# Reshaping a minibinder against a NifU family protein

The binder covers a surface where helices, strands and loops meet, presenting tyrosines and cysteines among charged side chains. This surface belongs to a SUF system NifU family Fe-S cluster assembly protein from Lewinellaceae.

Target sequence, possibly one domain of the protein: MDQEELNKLYDDSILQENRQPYHYGKMPDADLTLEAYNPICGDQFKLFLYTDEDSIKTAYFHGYGCAVSKASTSVLTRELEGCTIEEAKAKCRDFLNWLSEGEGAKVNAPNSWESFAAVRDFPGRLSCAQLAWETIAKEL

Starting minibinder, 69 residues: SPLTYEEIEELFDEFKEKLKEINPEISDEEVERMFSNLLEDFPYGGFSKEEFEEMLKDHVQNFAEFISD

Predicted complex (target, then binder):
């Protein structure tokens, strides 16, 4: 992997999410806590969800890992708010399909996902981008 | 390359020492994986050893906070 390709992956949007992550912090009183662990790179995050009936009202996250996984989890945390549980799971499945299917996949992705398209060119970072979204899709 | 092999080795040793102070049972393999993962995040162009040191410090702080429950 050469340095110019690394700079393509770490564009301003990913770096900004790392510097100013959305709702970054530990929330031990959350209604639901999910833990995302990537055994390949050792990235580890917790998602803390405050729910009302079947809706996610507020979401937080905290953890440690690579810049891609932190940025991806930050975007996800923002997008979970206002979803029902089923909407959240469906959104995460859509993201995973959009990311894994490459340039041939024509899923209508929101602008917030666009920076992660570059991850397709960096297979070693694919699991980092997917980590938190897989956790929601499978475990929420 | 903005970092020499010797500089990387010194930073790794310091990183490992700090992580073992937080969790003495962390394996060398886990520390190596974390360090390698961060080194791959190392931004391209012009930045200094000091900037990488800040990335390492941030990781150590987040690790300490994560396990402090």
């Amino acid at each position: 992997m050469d340095q110019e390709e690394l700079n393509k992956l770490y564009d301003d949007s990913i770096l900004q999410e790392n510097r100013q992550p959305y709702h970054y912090g530990k929330m031990p009183d959350a209604d639901l806590t999910l833990e995302a662990y990537n055994p390949i790179c050792g990235d580890q995050f917790k998602l803390f969800l405050y729910t009302d009936e079947d809706s996610i009202k507020t979401a937080y996250f905290h953890g440690y890992g690579c810049a891609v996984s932190k940025a991806s989890t930050s975007v996800l945390t923002r997008e979970l708010e206002g979803c029902t549980i089923e909407e959240a799971k469906a959104k995460c499945r859509d993201f995973l399909n959009w990311l894994s299917e490459g340039e041939g996949a024509k899923v209508n992705a929101p602008n917030s996902w666009e920076s992660f398209a570059a991850v397709r060119d960096f297979p070693g970072r694919l699991s980092c981008a997917q980590l938190a979204w897989e956790t929601i899709a499978k475990e929420l | 390359s903005p970092l020499t092999y010797e500089e990387i080795e010194e930073l790794f040793d310091e990183f490992k020492e700090k992580l073992k102070e937080i969790n003495p049972e962390i394996s060398d393999e886990e520390v190596e994986r974390m360090f390698s993962n961060l080194l791959e995040d190392f931004p391209y162009g012009g930045f200094s050893k000091e900037e990488f040191e800040e990335m390492l410090k941030d990781h150590v702080q987040n690790f300490a906070e994560f396990i402090s429950d």

All the structures here are computed models, and every binding outcome is a prediction drawn from them rather than a measurement.

At the start, the binder's helix 2 sets N37, E40 and D41 around target R125, while helix 3 lays H59, F63 and F66 against target Y64. Mutations always refer to the binder, and each variant is built on the running best and compared with it.

## 1. F63->V

Binder F63, in helix 3, rests against target Y64. The predicted interaction suffers when it becomes valine. V63 still reaches the tyrosine, but a small branched side chain probably covers it less well than a ring. Binder N37 also loses hydrogen bonds, and the starting design stays.

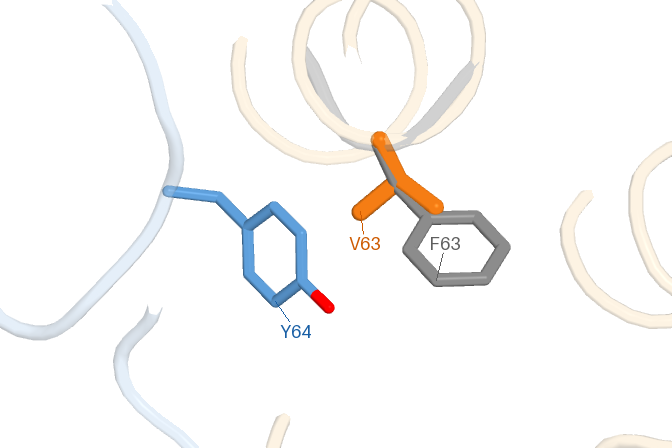
F63->V beside target Y64, with the old side chain gray, the new one orange and the target's residues blue. Each close-up shows one of several predicted models, with close polar atoms joined by dashes; the description keeps to bonds found in a majority of the models.

## 2. R33->K

In helix 2, binder R33 leans on target C41. Put simply, R33->K is predicted to make this binder stick less tightly. Lysine keeps the charge and the cysteine contact, but binder N37 loses its hydrogen bonds to target D43 and R125. The cost may therefore arise one helical turn away.

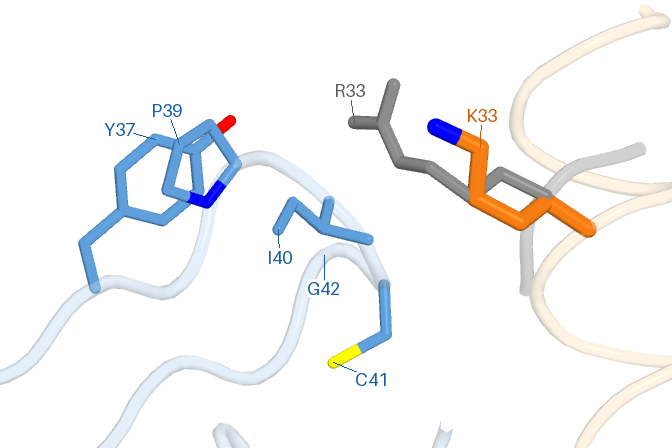
R33->K near target P39, I40 and C41.

## 3. D58->T

Binder D58 sits in helix 3 with no lasting hold on the target. Taken alone, the D58->T variant is expected to bind less tightly than the running best. The model cannot place it reliably, and the contacts do not explain why.

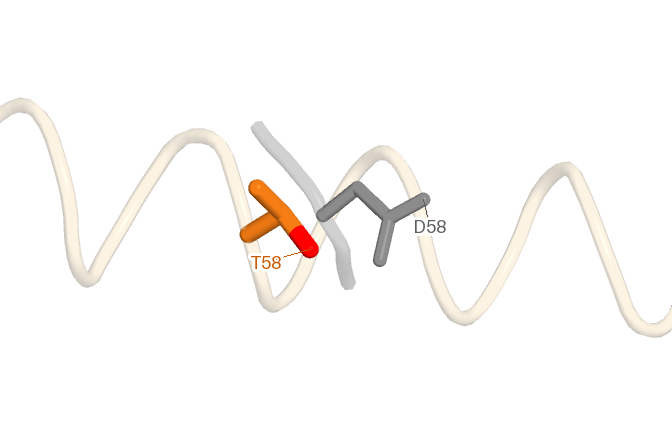
D58->T, with no target residue close enough to draw.

## 4. R33->Y, D41->M and E65->M

Binder R33 touches target C41, and binder E65 hydrogen-bonds to target K26 and H62. Binder D41 forms a salt bridge with target R125 and hydrogen bonds with target Y10 and the A67 backbone.

The modelled interaction suffers badly, leaving no dependable binding arrangement. Methionine cannot reproduce the aspartate's polar network, which is a plausible cause, although any of the three mutations could contribute.

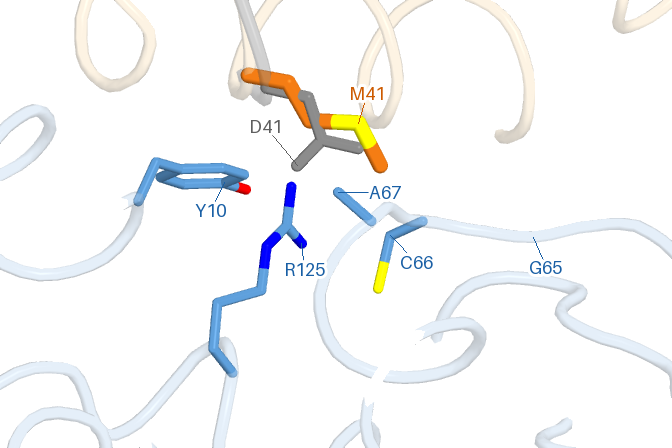
D41->M near target Y10, A67 and R125, with the variant laid onto the earlier design's pose.

## 5. N37->S, G45->A and F47->W

Binder N37 hydrogen-bonds to target D43 and R125, while G45 and F47, in the binder's loop after helix 2, make no consistent contact. Together, these mutations are predicted to make the binder stick more tightly, and all three enter the running best.

S37 keeps only the backbone hydrogen bond to target R125, A45 grazes target Y10 and L15, and W47 has no settled partner. These contacts do not readily explain the gain, and no single mutation can claim it.

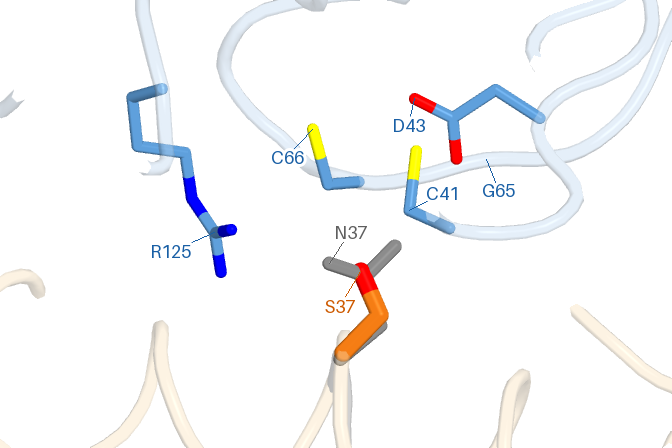
N37->S among target C41, D43, C66 and R125.

## 6. N62->D

Binder N62, in helix 3, lies against target Y24 and hydrogen-bonds to it. On its own, the N62->D variant is expected to bind far less tightly than the running best. No convincing complex emerges. Aspartate has nearly the same shape, so this version of the binder may accommodate the added charge, or the lost hydrogen-bond donor, poorly.

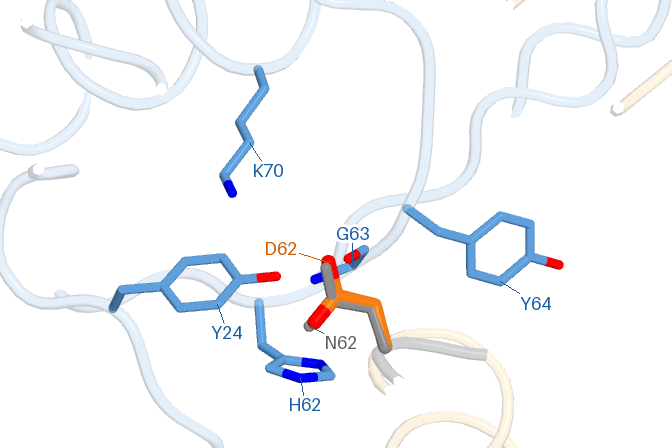
N62->D near target Y24, Y64 and K70, with the variant laid onto the earlier design's pose.

## 7. S37->N, E65->S and F66->M

Binder S37 makes a backbone hydrogen bond to target R125, and binder E65 bonds to target K26 and H62. Next door in helix 3, F66 spreads over target Q44, F45, K46, G63 and Y64. The computed interaction suffers greatly.

N37 recovers its original bonds and S65 holds target K26, but M66 no longer reaches target F45 or G63, and the binder shifts. Losing a broad ring across the target's strands is a likely cause, though it is not tested separately.

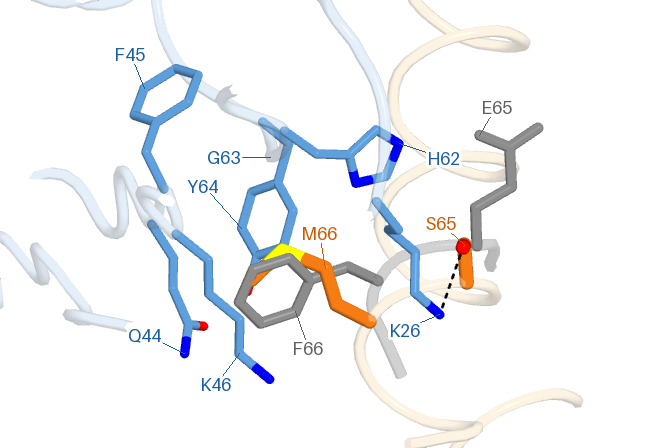
F66->M and E65->S near target K26, Q44, K46 and Y64.

## 8. L38->I, D41->T and E65->D

In helix 2, binder L38 brushes target G65, and D41 links target Y10, A67 and R125. Binder E65 bonds to target K26 and H62. In the prediction, these mutations make the binder stick much less tightly.

I38 loses touch, and D65 keeps only the backbone bond to target K26. T41 rests on target Y10 and L15 without the aspartate's salt bridge or hydrogen bonds. The new packing apparently cannot make up for the missing polar contacts.

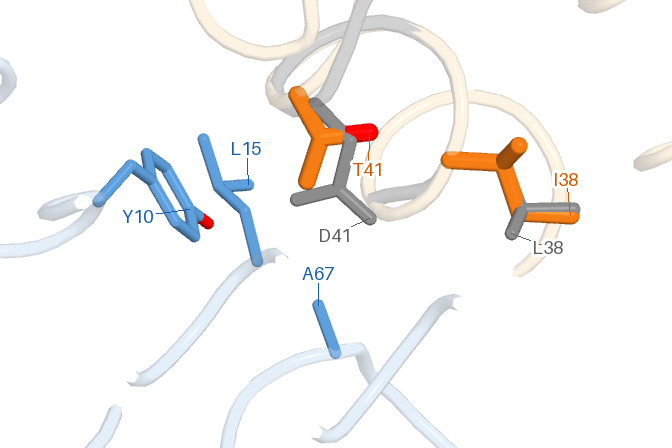
D41->T and L38->I with target Y10, L15 and A67, the old binder laid onto the new pose.

## 9. Y44->G

At the end of helix 2, binder Y44 now lies against target L6 and Y10. The Y44->G variant is expected to bind about as tightly as the running best, which stays unchanged. Glycine only skims the target, but new hydrogen bonds from binder S37 to target R125 and from the binder's P43 backbone to target Q3 may offset the missing ring.

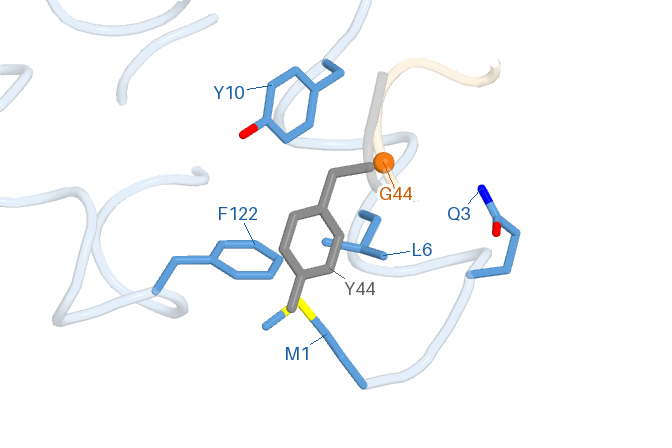
Y44->G near target Q3, L6, Y10 and F122.

## 10. Y44->Q

The same tyrosine, resting on target L6 and Y10, becomes glutamine. The predicted interaction suffers. The new side chain makes only glancing contact with target Q3 and N7. It gives up the ring's packing without the extra hydrogen bonds seen with glycine, which may explain the difference.

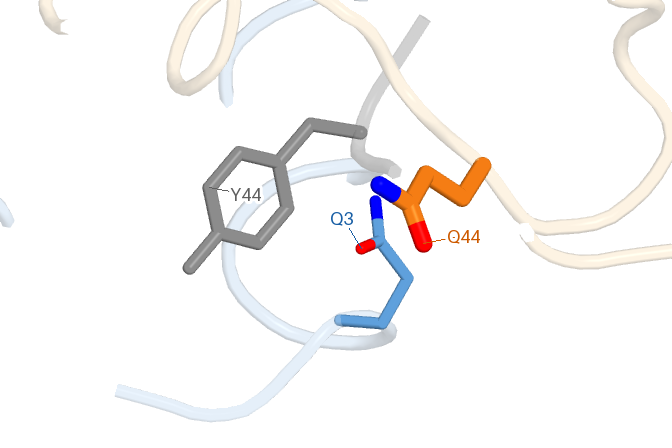
Y44->Q near target Q3, with the old binder laid onto the new pose.

## 11. R33->K

Binder R33 now contacts target I40 and C41. Put simply, R33->K is predicted to make this binder stick more tightly, and it is carried forward.

K33 keeps target C41 and hydrogen-bonds to the backbone of target P39, while binder Y44 gains backbone bonds with target L9 and Y10. The same mutation was unfavorable in variant 2, so its value appears to depend on the changes made since, perhaps the nearby serine at binder position 37.

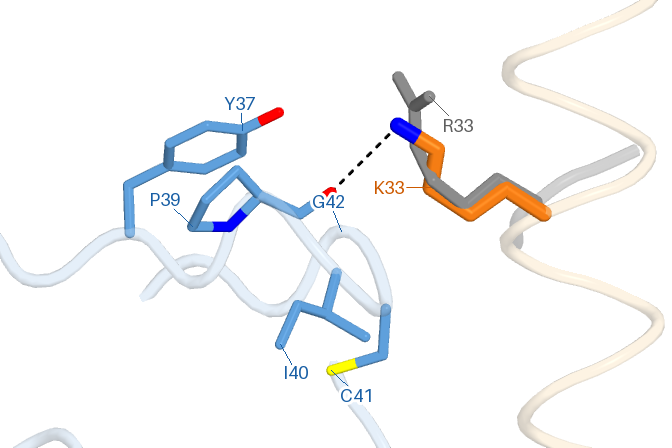
R33->K beside the target loop containing P39, I40 and C41.

## 12. E40->A

Binder E40, in helix 2, forms a salt bridge with target R125. Taken alone, the E40->A variant is expected to bind more tightly, and it becomes the running best.

Alanine hardly reaches the arginine, but binder S37 gains a hydrogen bond to it. Binder L38 settles on target C66, and D41 on target A67 while leaving target Y10. Since D41 already pairs with the arginine, removing a second acid may let the helix seat better.

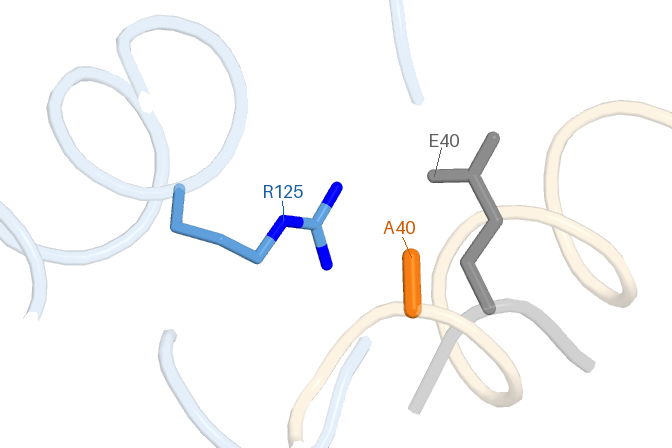
E40->A beside target R125.

## 13. P43->E and N62->D

Binder P43, late in helix 2, touches target F122. Binder N62 lies against target Y24 and Y64, hydrogen-bonding to the former. The modelled interaction benefits, and both mutations are kept.

E43 has no regular partner, but binder G46 and W47 gain hydrogen bonds to target D11. D62 retains the tyrosine contacts and forms a salt bridge with target K70, replacing the one from binder D58. Given variant 6, the aspartate seems to need the right setting, which P43->E or the earlier R33->K and E40->A may provide.

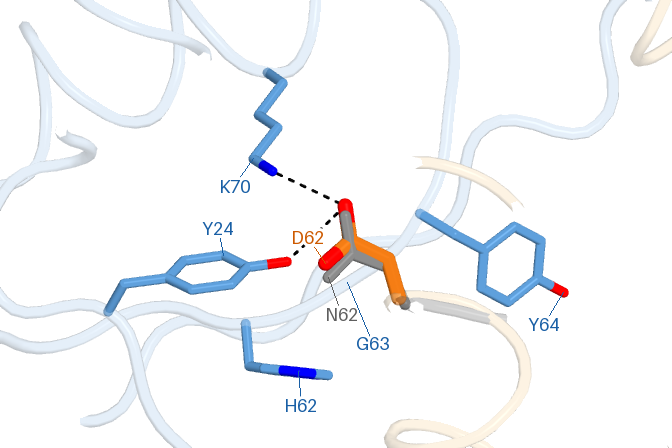
N62->D among target Y24, Y64 and K70.

## 14. Y44->E, G46->S and D62->S

Binder Y44 now rests on target F122 and R125, G46 bonds through its backbone to target D11, and D62 engages target Y24, Y64 and K70. With all three mutated, the binder is predicted to stick about as before, and the variant is not adopted.

E44 preserves the packing, and S46 adds a bond to target D11. S62 still bonds to target Y24, while the salt bridge to target K70 returns to binder D58. Gains and losses plausibly cancel.

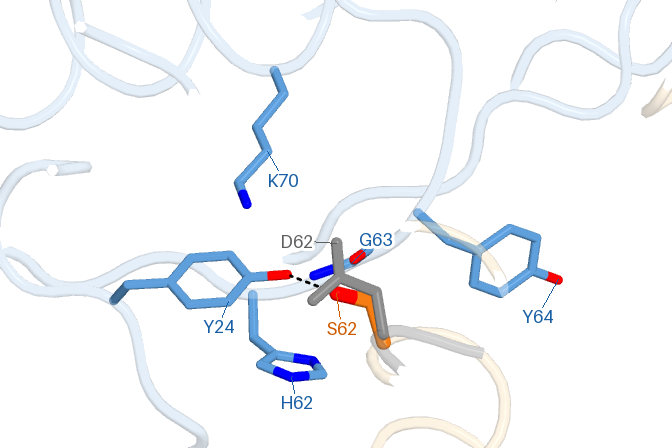
D62->S near target Y24, Y64 and K70.

## 15. D41->M, E65->R and D69->E

Binder D41 holds target C66, A67 and R125, and E65 bonds to target K26 and H62. The binder's terminal D69 forms a salt bridge with that same lysine.

This variant is expected to bind far less tightly than the running best, and its placement is uncertain. Losing the aspartate at binder position 41 is again a suspect, but so is putting arginine near target K26.

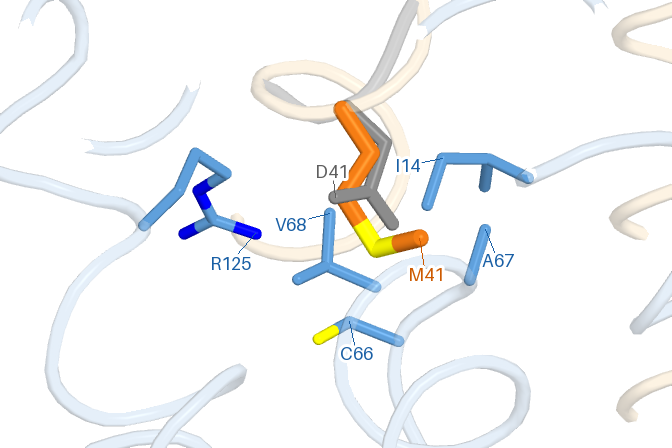
D41->M near target C66, A67 and R125, with the variant laid onto the earlier design's pose.

## 16. M55->Y

Binder M55, in helix 3, sits against target N18. The predicted interaction suffers severely with tyrosine here, and the model finds no trustworthy fit. A rigid ring may be too bulky for a space that flexible methionine can occupy.

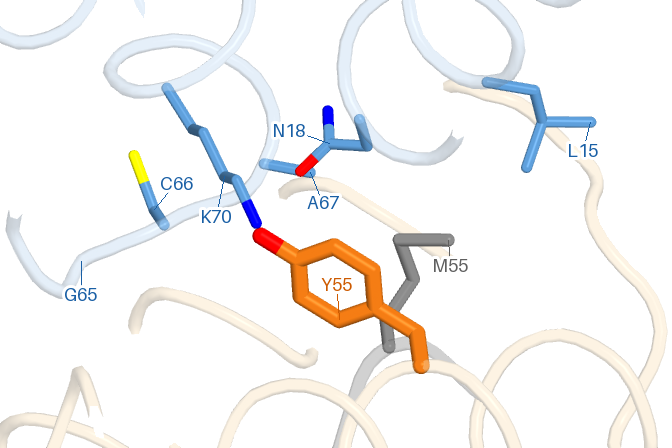
M55->Y near target L15, N18, A67 and K70, with the variant laid onto the earlier design's pose.

## 17. Y44->R

Binder Y44 lies against target F122 and R125. In short, Y44->R is predicted to make the binder stick less tightly.

Arginine touches target N7 and F122 and forms a salt bridge with target D11, but binder G46 and W47 lose their hydrogen bonds to that aspartate. The new pairing seems to displace more useful contacts, so tyrosine stays.

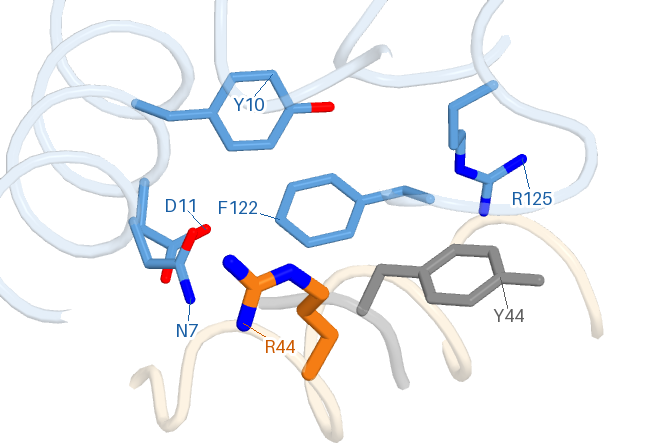
Y44->R among target N7, D11, F122 and R125.

## The final design and what the target wants

The overall best is variant 13, carrying R33->K, N37->S, E40->A, P43->E, G45->A, F47->W and N62->D. It is predicted to bind far better than the start, and its interface is modelled with confidence.

Final sequence: SPLTYEEIEELFDEFKEKLKEINPEISDEEVEKMFSSLLADFEYAGWSKEEFEEMLKDHVQDFAEFISD

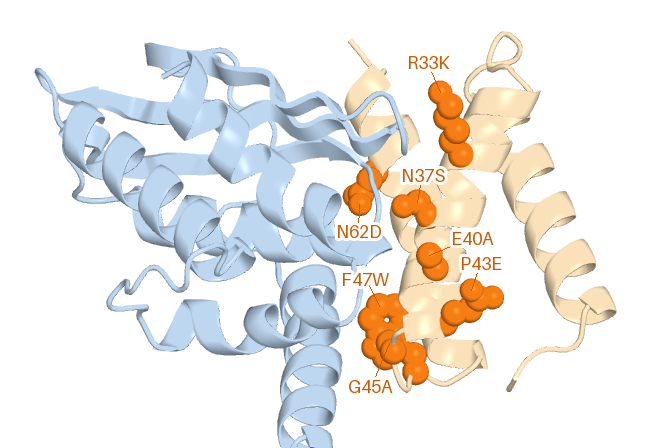
The final complex, with the target pale blue, the binder pale orange and side chains that differ from the start as orange spheres.

Along helix 2, the predictions favor aspartate at binder position 41, joining target R125 to the target's A67 backbone. Every variant replacing it fares far worse, although each also changes binder E65, so both are worth keeping. Small residues at binder positions 37 and 40 suit this neighborhood, and lysine at 33 is favored only in the later background.

In the binder's loop, G46 and W47 hold target D11, and the tryptophan covers target I14, L15 and A67. Binder position 44 tolerates glycine, or glutamate alongside other mutations, while glutamine and arginine are disfavored.

Along helix 3, the predictions favor phenylalanines at binder positions 63 and 66 around target Y64, and methionine over tyrosine at 55. Position 62 suits a small polar partner for target Y24, with aspartate dependent on its setting. In the final model, binder E51 and E54 pair with target R19, and binder D69 with target K26. The predictions argue against shrinking the phenylalanines, or adding a salt bridge at the expense of neighboring hydrogen bonds and packing.